Nanobody design against a Paenisporosarcina antibiotic biosynthesis monooxygenase

Target, the antibiotic biosynthesis monooxygenase from Paenisporosarcina: MIIIHAKFQLQADQEQAFLEEIRQLITGSRAESANFSYDLMKDTENEYVYTMVEVWADLAGVESHNKSDHYISFVGKAPQYLARPLDVKVYESKEI

Starting nanobody (VHH), numbered sequentially like the target: QVQLVESGGGLVQAGGSLRLSCAASGSTDLILATGWYRQAPGKERELVAAITVSEGYAYYADSVKGRFTISRDNAKNTVYLQMNSLKPEDTAVYYCAAGLGFLSPKYWGQGTQVTVSS

This is the structural model for those sequences.
Amino acid sequence: MIIIHAKFQLQADQEQAFLEEIRQLITGSRAESANFSYDLMKDTENEYVYTMVEVWADLAGVESHNKSDHYISFVGKAPQYLARPLDVKVYESKEI
Amino acid sequence: QVQLVESGGGLVQAGGSLRLSCAASGSTDLILATGWYRQAPGKERELVAAITVSEGYAYYADSVKGRFTISRDNAKNTVYLQMNSLKPEDTAVYYCAAGLGFLSPKYWGQGTQVTVSS
């Protein structure tokens, strides 16, 4: 199992646009057969900070996601929302 | 434990072409995407082009579509960026980058300067 934490630090005036755009990414990602979950979390202590918590079956699933239209479309738009570069942590894991 | 080495940068006149190379060595089995970022003076690094390890899927920034082509030679673990119809605004340090996705490189090269004169 692959767990991904993708942290978005948004420009204050881009939050609404980000939330509208990321719905397409979330919907498309959840429809992928290798996706176990794809959930956007709001940081309750830091304004304009969100983390996507993703669970994938394996690295082949992550590579398939990288080829998807919904991921590629978001890649092209992501920089306009961000105040900082995207911060991503990746874990190889199993549920116990 | 992955090293990325860029080559092919230089000075070129507007309208000219350059081809950048990025050779990867070390433990590359966890790399799913390789690409090129660039950083102009006083600006943030921006993603220019990226390609998945599997063929058929490449990303291009709007500013380079139709002018730049990314390709991969899997036998050599090398990614190329063919840059055509170069403009002064393409002037930057170009970095090879690799990781699990297009937006989140884990490994970076040291960069190669591209300067486009008018």

All structures and binding effects described here are predicted by computation and have not been measured.

The first variant makes two edits in the binder's CDR2, Tyr57His and Tyr59Leu, and is predicted to be strongly deleterious. In the starting design, Tyr57 rests against the target's Lys67 and Ile72, while Tyr59 covers its helical Val75 and Gly76. The variant cannot be placed reliably on the target. Smaller side chains may cover this surface poorly, though either edit could be responsible.

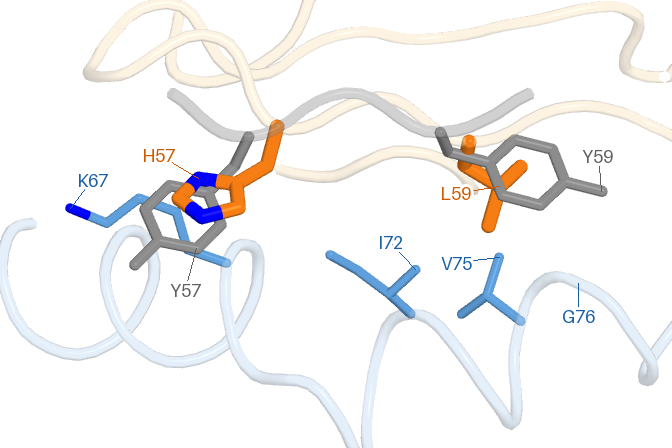
Tyr57His and Tyr59Leu near target Lys67, Ile72, Val75 and Gly76, with old side chains in gray, new ones in orange and target residues in blue. These views use one predicted model apiece and draw its polar contacts as dashes; the discussion ignores those that don't recur across predictions.

Tyr57Trp with Leu100Arg, also made on the starting design, is predicted to be highly deleterious. Leu100, in CDR3, touches the target's Leu59 and Val90 and forms a backbone hydrogen bond to its Asn66. No dependable binding geometry emerges. A charge probably suits these nonpolar neighbors badly, but the larger ring at 57 may also contribute.

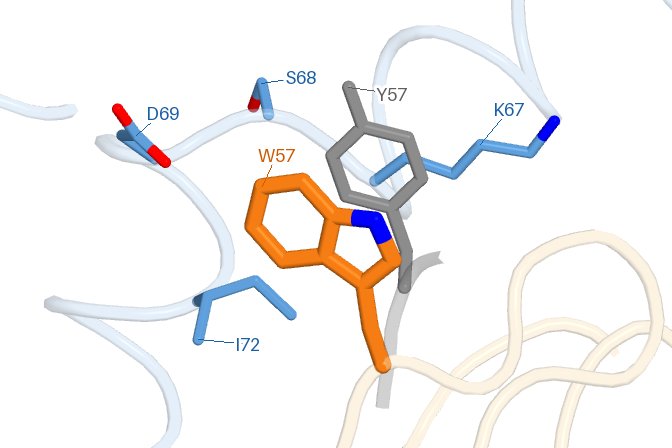
Tyr57Trp beside target Lys67, Ser68, Asp69 and Ile72.

Pairing Leu32Arg in CDR1 with Phe102Met in CDR3 is predicted to be deleterious. Leu32 lies against the target's Leu59, Val62 and Glu63. Phe102 sits among its Tyr71, Ile72 and Val75, with a backbone hydrogen bond to Tyr71. The variant's position is uncertain, and charging one nonpolar contact or removing the ring from the other could each explain the result.

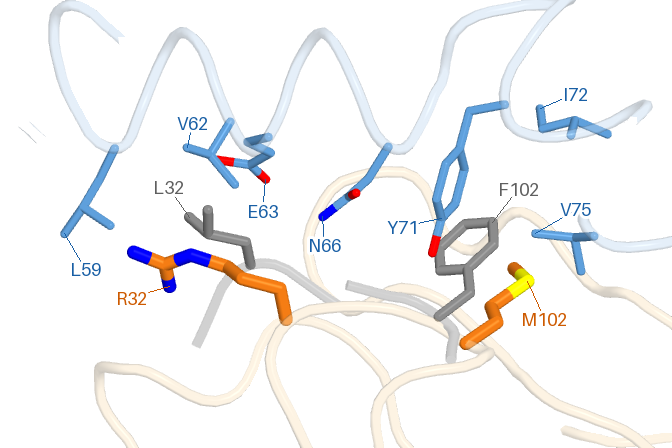
Leu32Arg and Phe102Met with target Leu59, Val62, Glu63, Asn66, Tyr71, Ile72 and Val75.

Val53Asn in CDR2 together with Leu100Ile is predicted to be beneficial. Where Val53 only grazes the target's Glu63, Asn53 makes a backbone hydrogen bond to it. Ile100 keeps the contact with target Val90 and the backbone bond to Asn66, but leans on Val62 in place of Leu59. The gain could come from the added bond, the shifted nonpolar fit or both. This becomes the best design so far, and both edits carry forward.

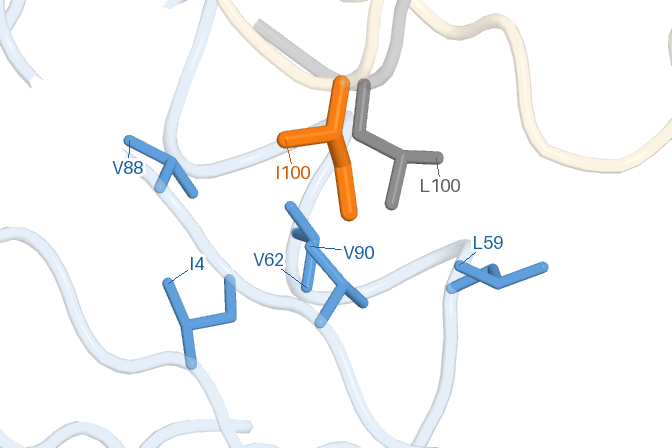
Leu100Ile among target Ile4, Leu59, Val62, Val88 and Val90.

The prediction for Ser54Asn, in CDR2, is neutral. Ser54 hydrogen-bonds to the target's Glu63 and Lys67. Asn54 keeps the side-chain and backbone bonds to Glu63 and lies more closely against it, but gives up the bond to Lys67. These changes seem to balance, and serine stays.

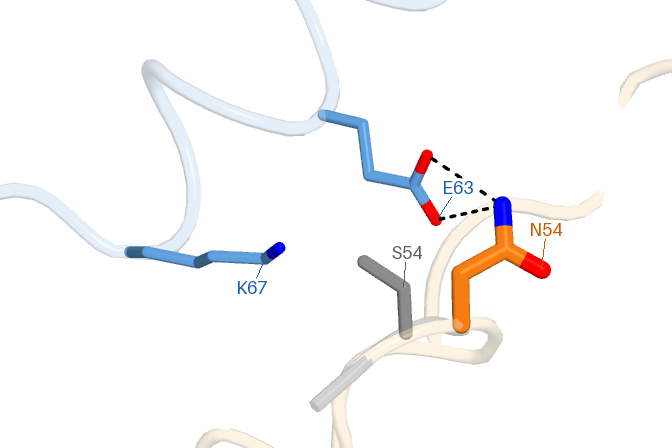
Ser54Asn next to target Glu63 and Lys67.

Phe102His is predicted to be strongly deleterious. In the best design so far, Phe102 contacts the target's Tyr71 and Val75, and with histidine there the complex has no trustworthy arrangement. Since this edit stands alone, it suggests that a smaller, more polar ring cannot replace phenylalanine on this hydrophobic surface.

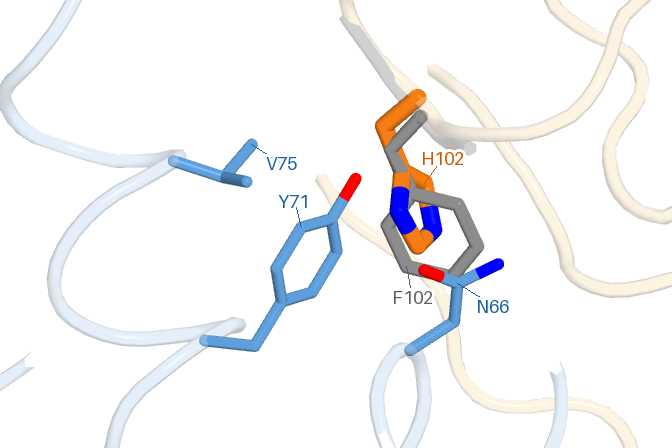
Phe102His near target Asn66, Tyr71 and Val75.

Two CDR3 edits, Ile100Val and Ser104Ile, are together predicted to be very deleterious. Ile100 reaches the target's Val62 and Val90, and Ser104 lies against its strand residue Val88. The variant finds no convincing placement. Valine may be too short, or isoleucine too bulky at 104, and the pair does not distinguish these possibilities.

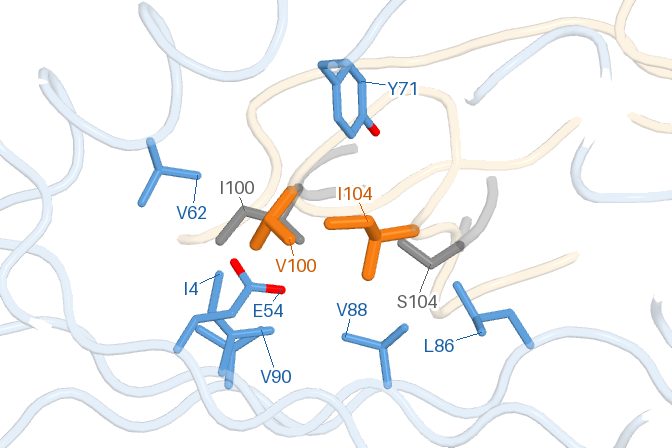
Ile100Val and Ser104Ile with target Ile4, Glu54, Val62, Tyr71, Leu86, Val88 and Val90.

The variant with Asp29Phe in CDR1 and Ser54Asp is predicted to be deleterious. Position 29 only brushes the target's Leu59, before and after. Asp54 gains a salt bridge to target Lys67, but loses serine's hydrogen bonds to Glu63 and brings a negative charge close to that glutamate. Repulsion is a plausible cause, although the other edit could play a part.

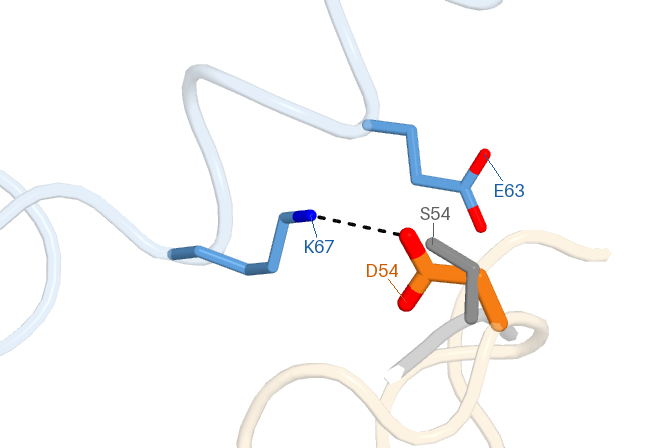
Ser54Asp beside target Glu63 and Lys67.

On its own, Tyr59Asn is predicted to have a large deleterious effect. The binder's Tyr59 here spans the target's Ile72, Val75 and Gly76, and the asparagine variant cannot be positioned with confidence. A glycine leaves an open patch on a helix that a flat ring can cover, which a short polar side chain presumably cannot do.

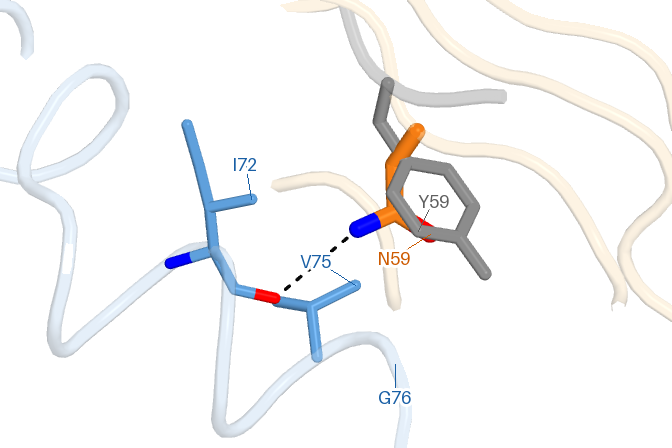
Tyr59Asn by target Ile72, Val75 and Gly76.

Gly101Ser, in CDR3, is predicted to be deleterious. Both residues make only glancing contact with the target's Asn66 and Tyr71, so the differences lie elsewhere. The binder's Tyr59 loses target Gly76, Ile100 loses Val62, and Phe102 loses its backbone bond to Tyr71. Glycine may allow a loop shape that seats its neighbors well.

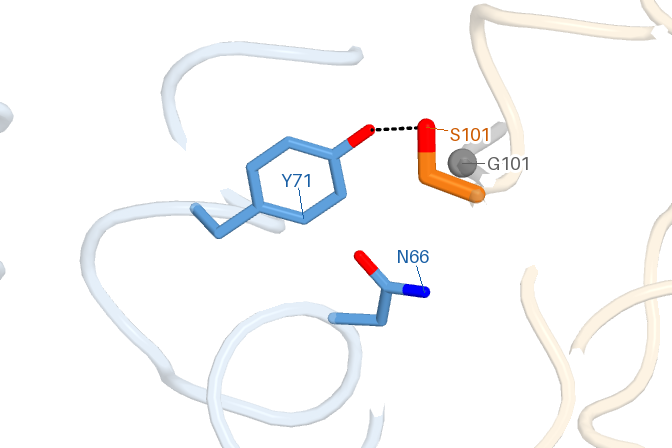
Gly101Ser near target Asn66 and Tyr71.

Combining Leu30Arg in CDR1 with Tyr57Phe is predicted to be beneficial. Arg30 preserves leucine's contact with the target's Leu59 and adds a salt bridge to its strand residue Glu92, as suits a long aliphatic stem with a charged tip. Phe57 stays against target Lys67 and also touches Ile72, which Tyr57 does not in the preceding design. Neither edit can be credited separately, and both enter the best design so far.

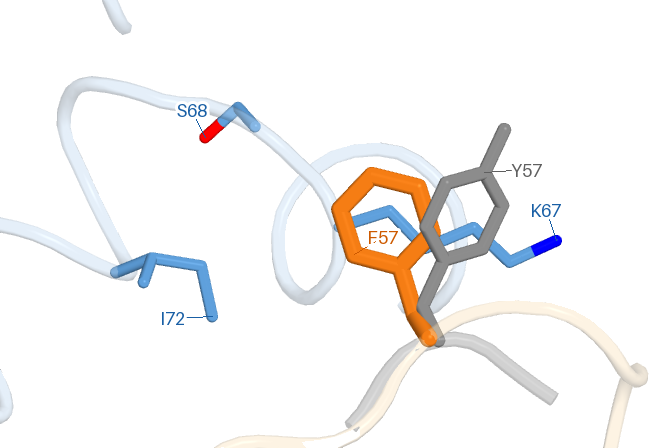
Tyr57Phe alongside target Lys67, Ser68 and Ile72.

A strongly deleterious effect is predicted for Phe102Tyr with Leu103Tyr in CDR3. Tyr102 hydrogen-bonds to the backbone of the target's Asn66 and touches Asn66 and Tyr71, but loses Ile72, Val75 and the backbone bond to Tyr71. Tyr103 retains target Val75 without leucine's contact to Leu86, and the binder's Tyr59 also comes away from Val75. The new polar bond apparently cannot repay the lost hydrophobic contact.

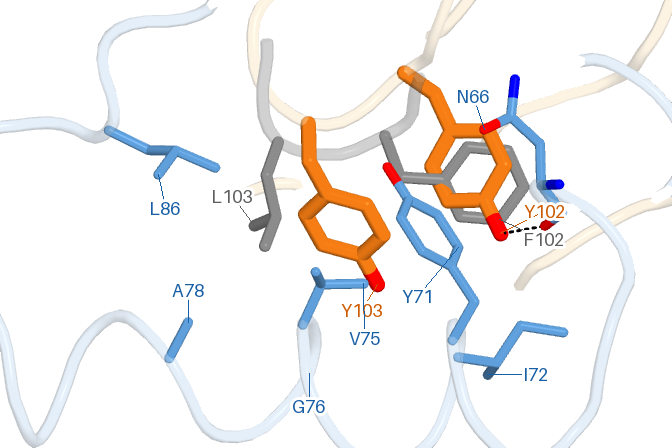
Phe102Tyr and Leu103Tyr with target Asn66, Tyr71, Ile72, Val75, Gly76, Ala78 and Leu86.

Ser54Asp, now alone on the best design so far, is predicted to be deleterious. Aspartate again trades hydrogen bonds to the target's Glu63 for a salt bridge to Lys67, and the binder's Arg30 loses contact with target Leu59. This edit is therefore enough to lower predicted binding, probably because the nearby Glu63 repels it more than Lys67 helps.

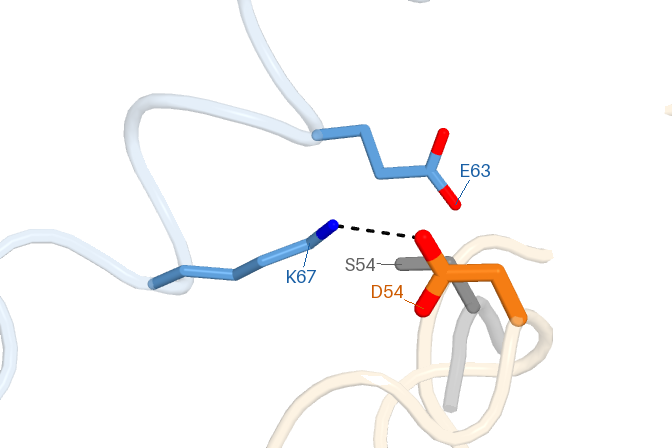
Ser54Asp with target Glu63 and Lys67.

Leu103Phe is predicted to be highly deleterious. Leu103 bridges the target's Val75 and its loop residue Leu86, whereas Phe103 reaches only Val75. The binder's Ile100 picks up target Leu59, but Phe102 loses its close fit to Tyr71 and Val75. As with tyrosine, a ring at 103 seems to be the wrong shape, and here it appears to dislodge its neighbor.

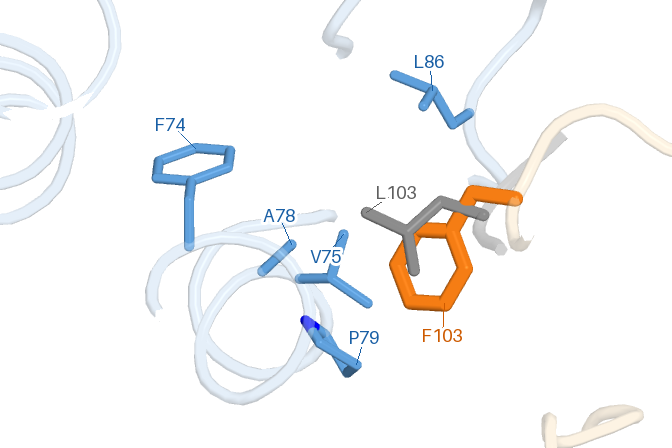
Leu103Phe among target Phe74, Val75, Ala78, Pro79 and Leu86.

For Ala33Val in CDR1, the predicted effect is beneficial. Ala33 has no consistent target contact, and Val33 only skims the target's Asn66, but the binder's Phe102 now also rests against Asn66. The direct contact explains little, so valine may act by supporting CDR3. The edit joins the best design so far.

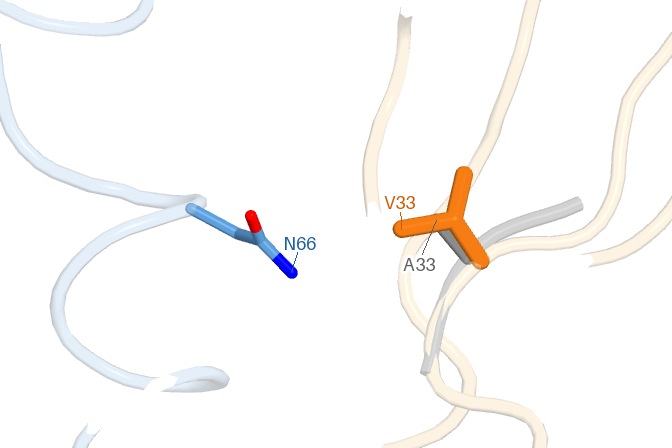
Ala33Val near target Asn66.

Tyr59Pro with Ser104Ala is predicted to be severely deleterious. Pro59 touches the target's Ile72 but leaves the Val75 and Gly76 that tyrosine covers, and the binder's Ile100 loses target Val62. Ala104 keeps target Val88 and adds Leu86. Given the result for Tyr59Asn, the missing ring is the likelier cause.

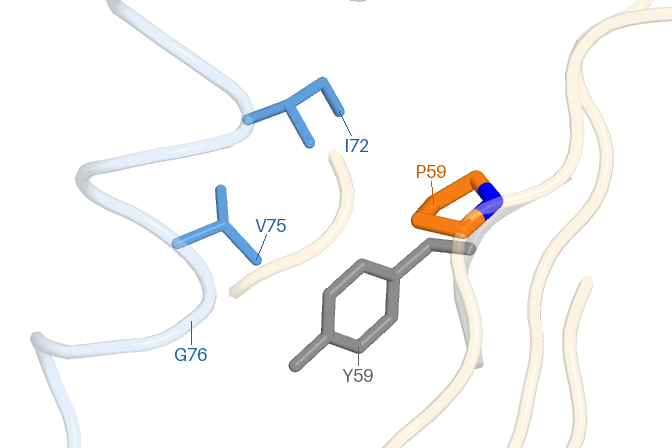
Tyr59Pro beside target Ile72, Val75 and Gly76.

Ser54Arg is predicted to be neutral. In place of serine's hydrogen bond to the target's Glu63, arginine lies along that residue and forms a salt bridge and a backbone hydrogen bond with it. Solvent exposure or the nearby target Lys67 may offset the attraction. Serine is retained.

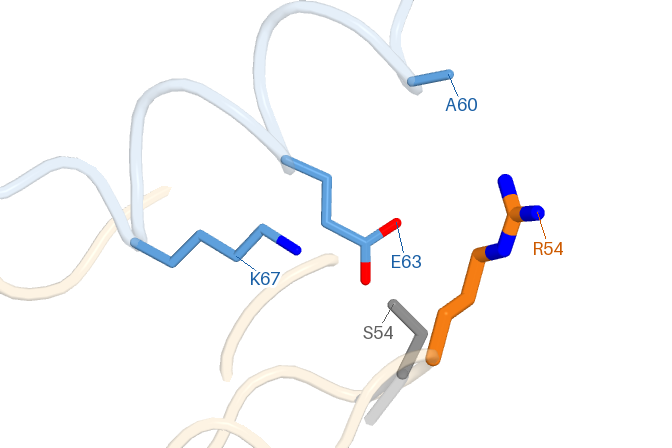
Ser54Arg with target Ala60, Glu63 and Lys67.

Making Ser54Arg and Ser104Ala together is also predicted to be neutral. Arg54 again forms a salt bridge to the target's Glu63, and Ala104 touches its Leu86 as well as Val88. Alanine thus appears tolerated at 104, which further implicates proline in the Tyr59Pro variant. Neither edit is kept.

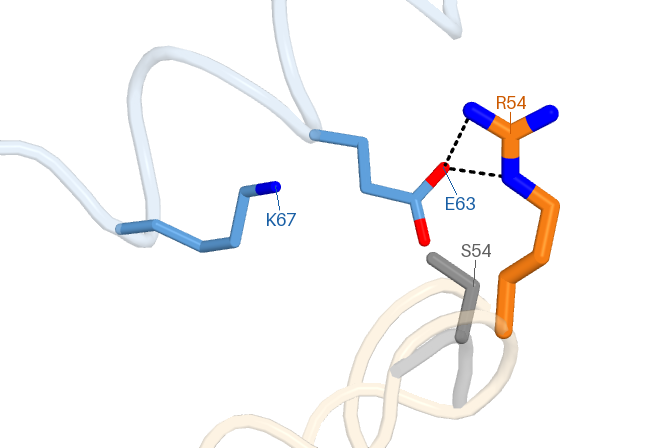
Ser54Arg next to target Glu63 and Lys67.

Ile100Asn with Gly101Leu is predicted to be deleterious. Asn100 keeps the backbone bond to the target's Asn66 but loses isoleucine's contacts with Val62 and Val90. Leu101 reaches target Ile4, Val62 and Tyr71, far more than glycine does, without rescuing the variant. Both the polar residue at 100 and the loss of glycine could contribute.

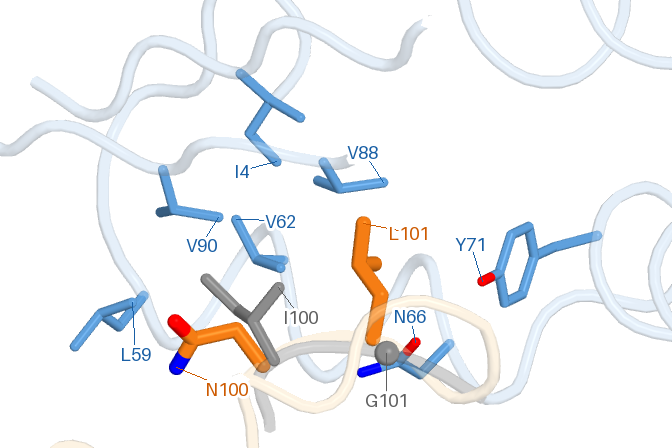
Ile100Asn and Gly101Leu among target Ile4, Leu59, Val62, Asn66, Tyr71, Val88 and Val90.

The best design overall carries Leu30Arg, Ala33Val, Val53Asn, Tyr57Phe and Leu100Ile. It is predicted to bind far better than the starting design, and its interface is modelled with confidence.

Final sequence: QVQLVESGGGLVQAGGSLRLSCAASGSTDRILVTGWYRQAPGKERELVAAITNSEGFAYYADSVKGRFTISRDNAKNTVYLQMNSLKPEDTAVYYCAAGIGFLSPKYWGQGTQVTVSS

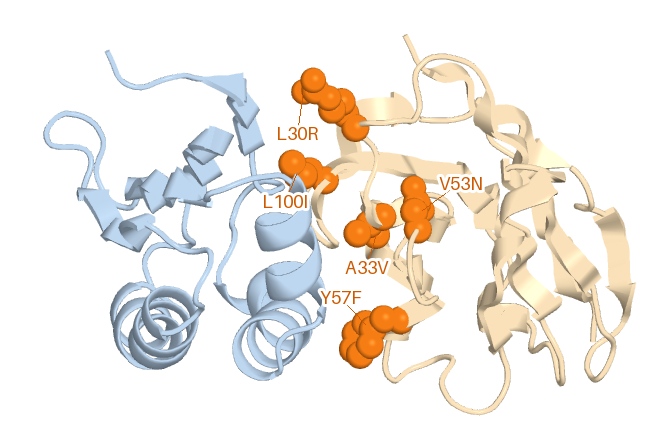
The final complex, with the target in pale blue, the binder in pale orange and side chains that differ from the start as orange spheres.

For this target, the predictions favor a closely fitted hydrophobic center supplied by CDR3. The binder's Ile100 meets target Val62 and Val90, Phe102 lies across Asn66, Tyr71, Ile72 and Val75, and Leu103 joins Val75 to Leu86. Backbone hydrogen bonds from 100 to target Asn66 and from 102 to target Tyr71 accompany these contacts. Glycine is preferred at 101, and a small residue, serine or alanine, suits 104 beside target Val88. In CDR2, the favored side chains are aromatic at 59, where tyrosine covers target Val75 and Gly76, and at 57, where phenylalanine meets Lys67 and Ile72. In CDR1, Leu32 contacts target Val62 and Glu63, and valine is preferred to alanine at 33.

Around this center, the favored design pairs the binder's Arg30 with target Glu92 and its Glu55 with target Lys67, while its Thr52 also touches Lys67. Arg30, Asn53, Phe57 and Ile100 all arrive in paired edits, so their individual value is uncertain. Position 54 accepts serine, asparagine or arginine facing target Glu63. The predictions argue against a negative charge at 54, loss of the ring at 59, a side chain at 101, a polar ring at 102 and an aromatic residue at 103. Polar or charged residues at 32 and 100 also look unfavorable, though that evidence comes only from paired edits.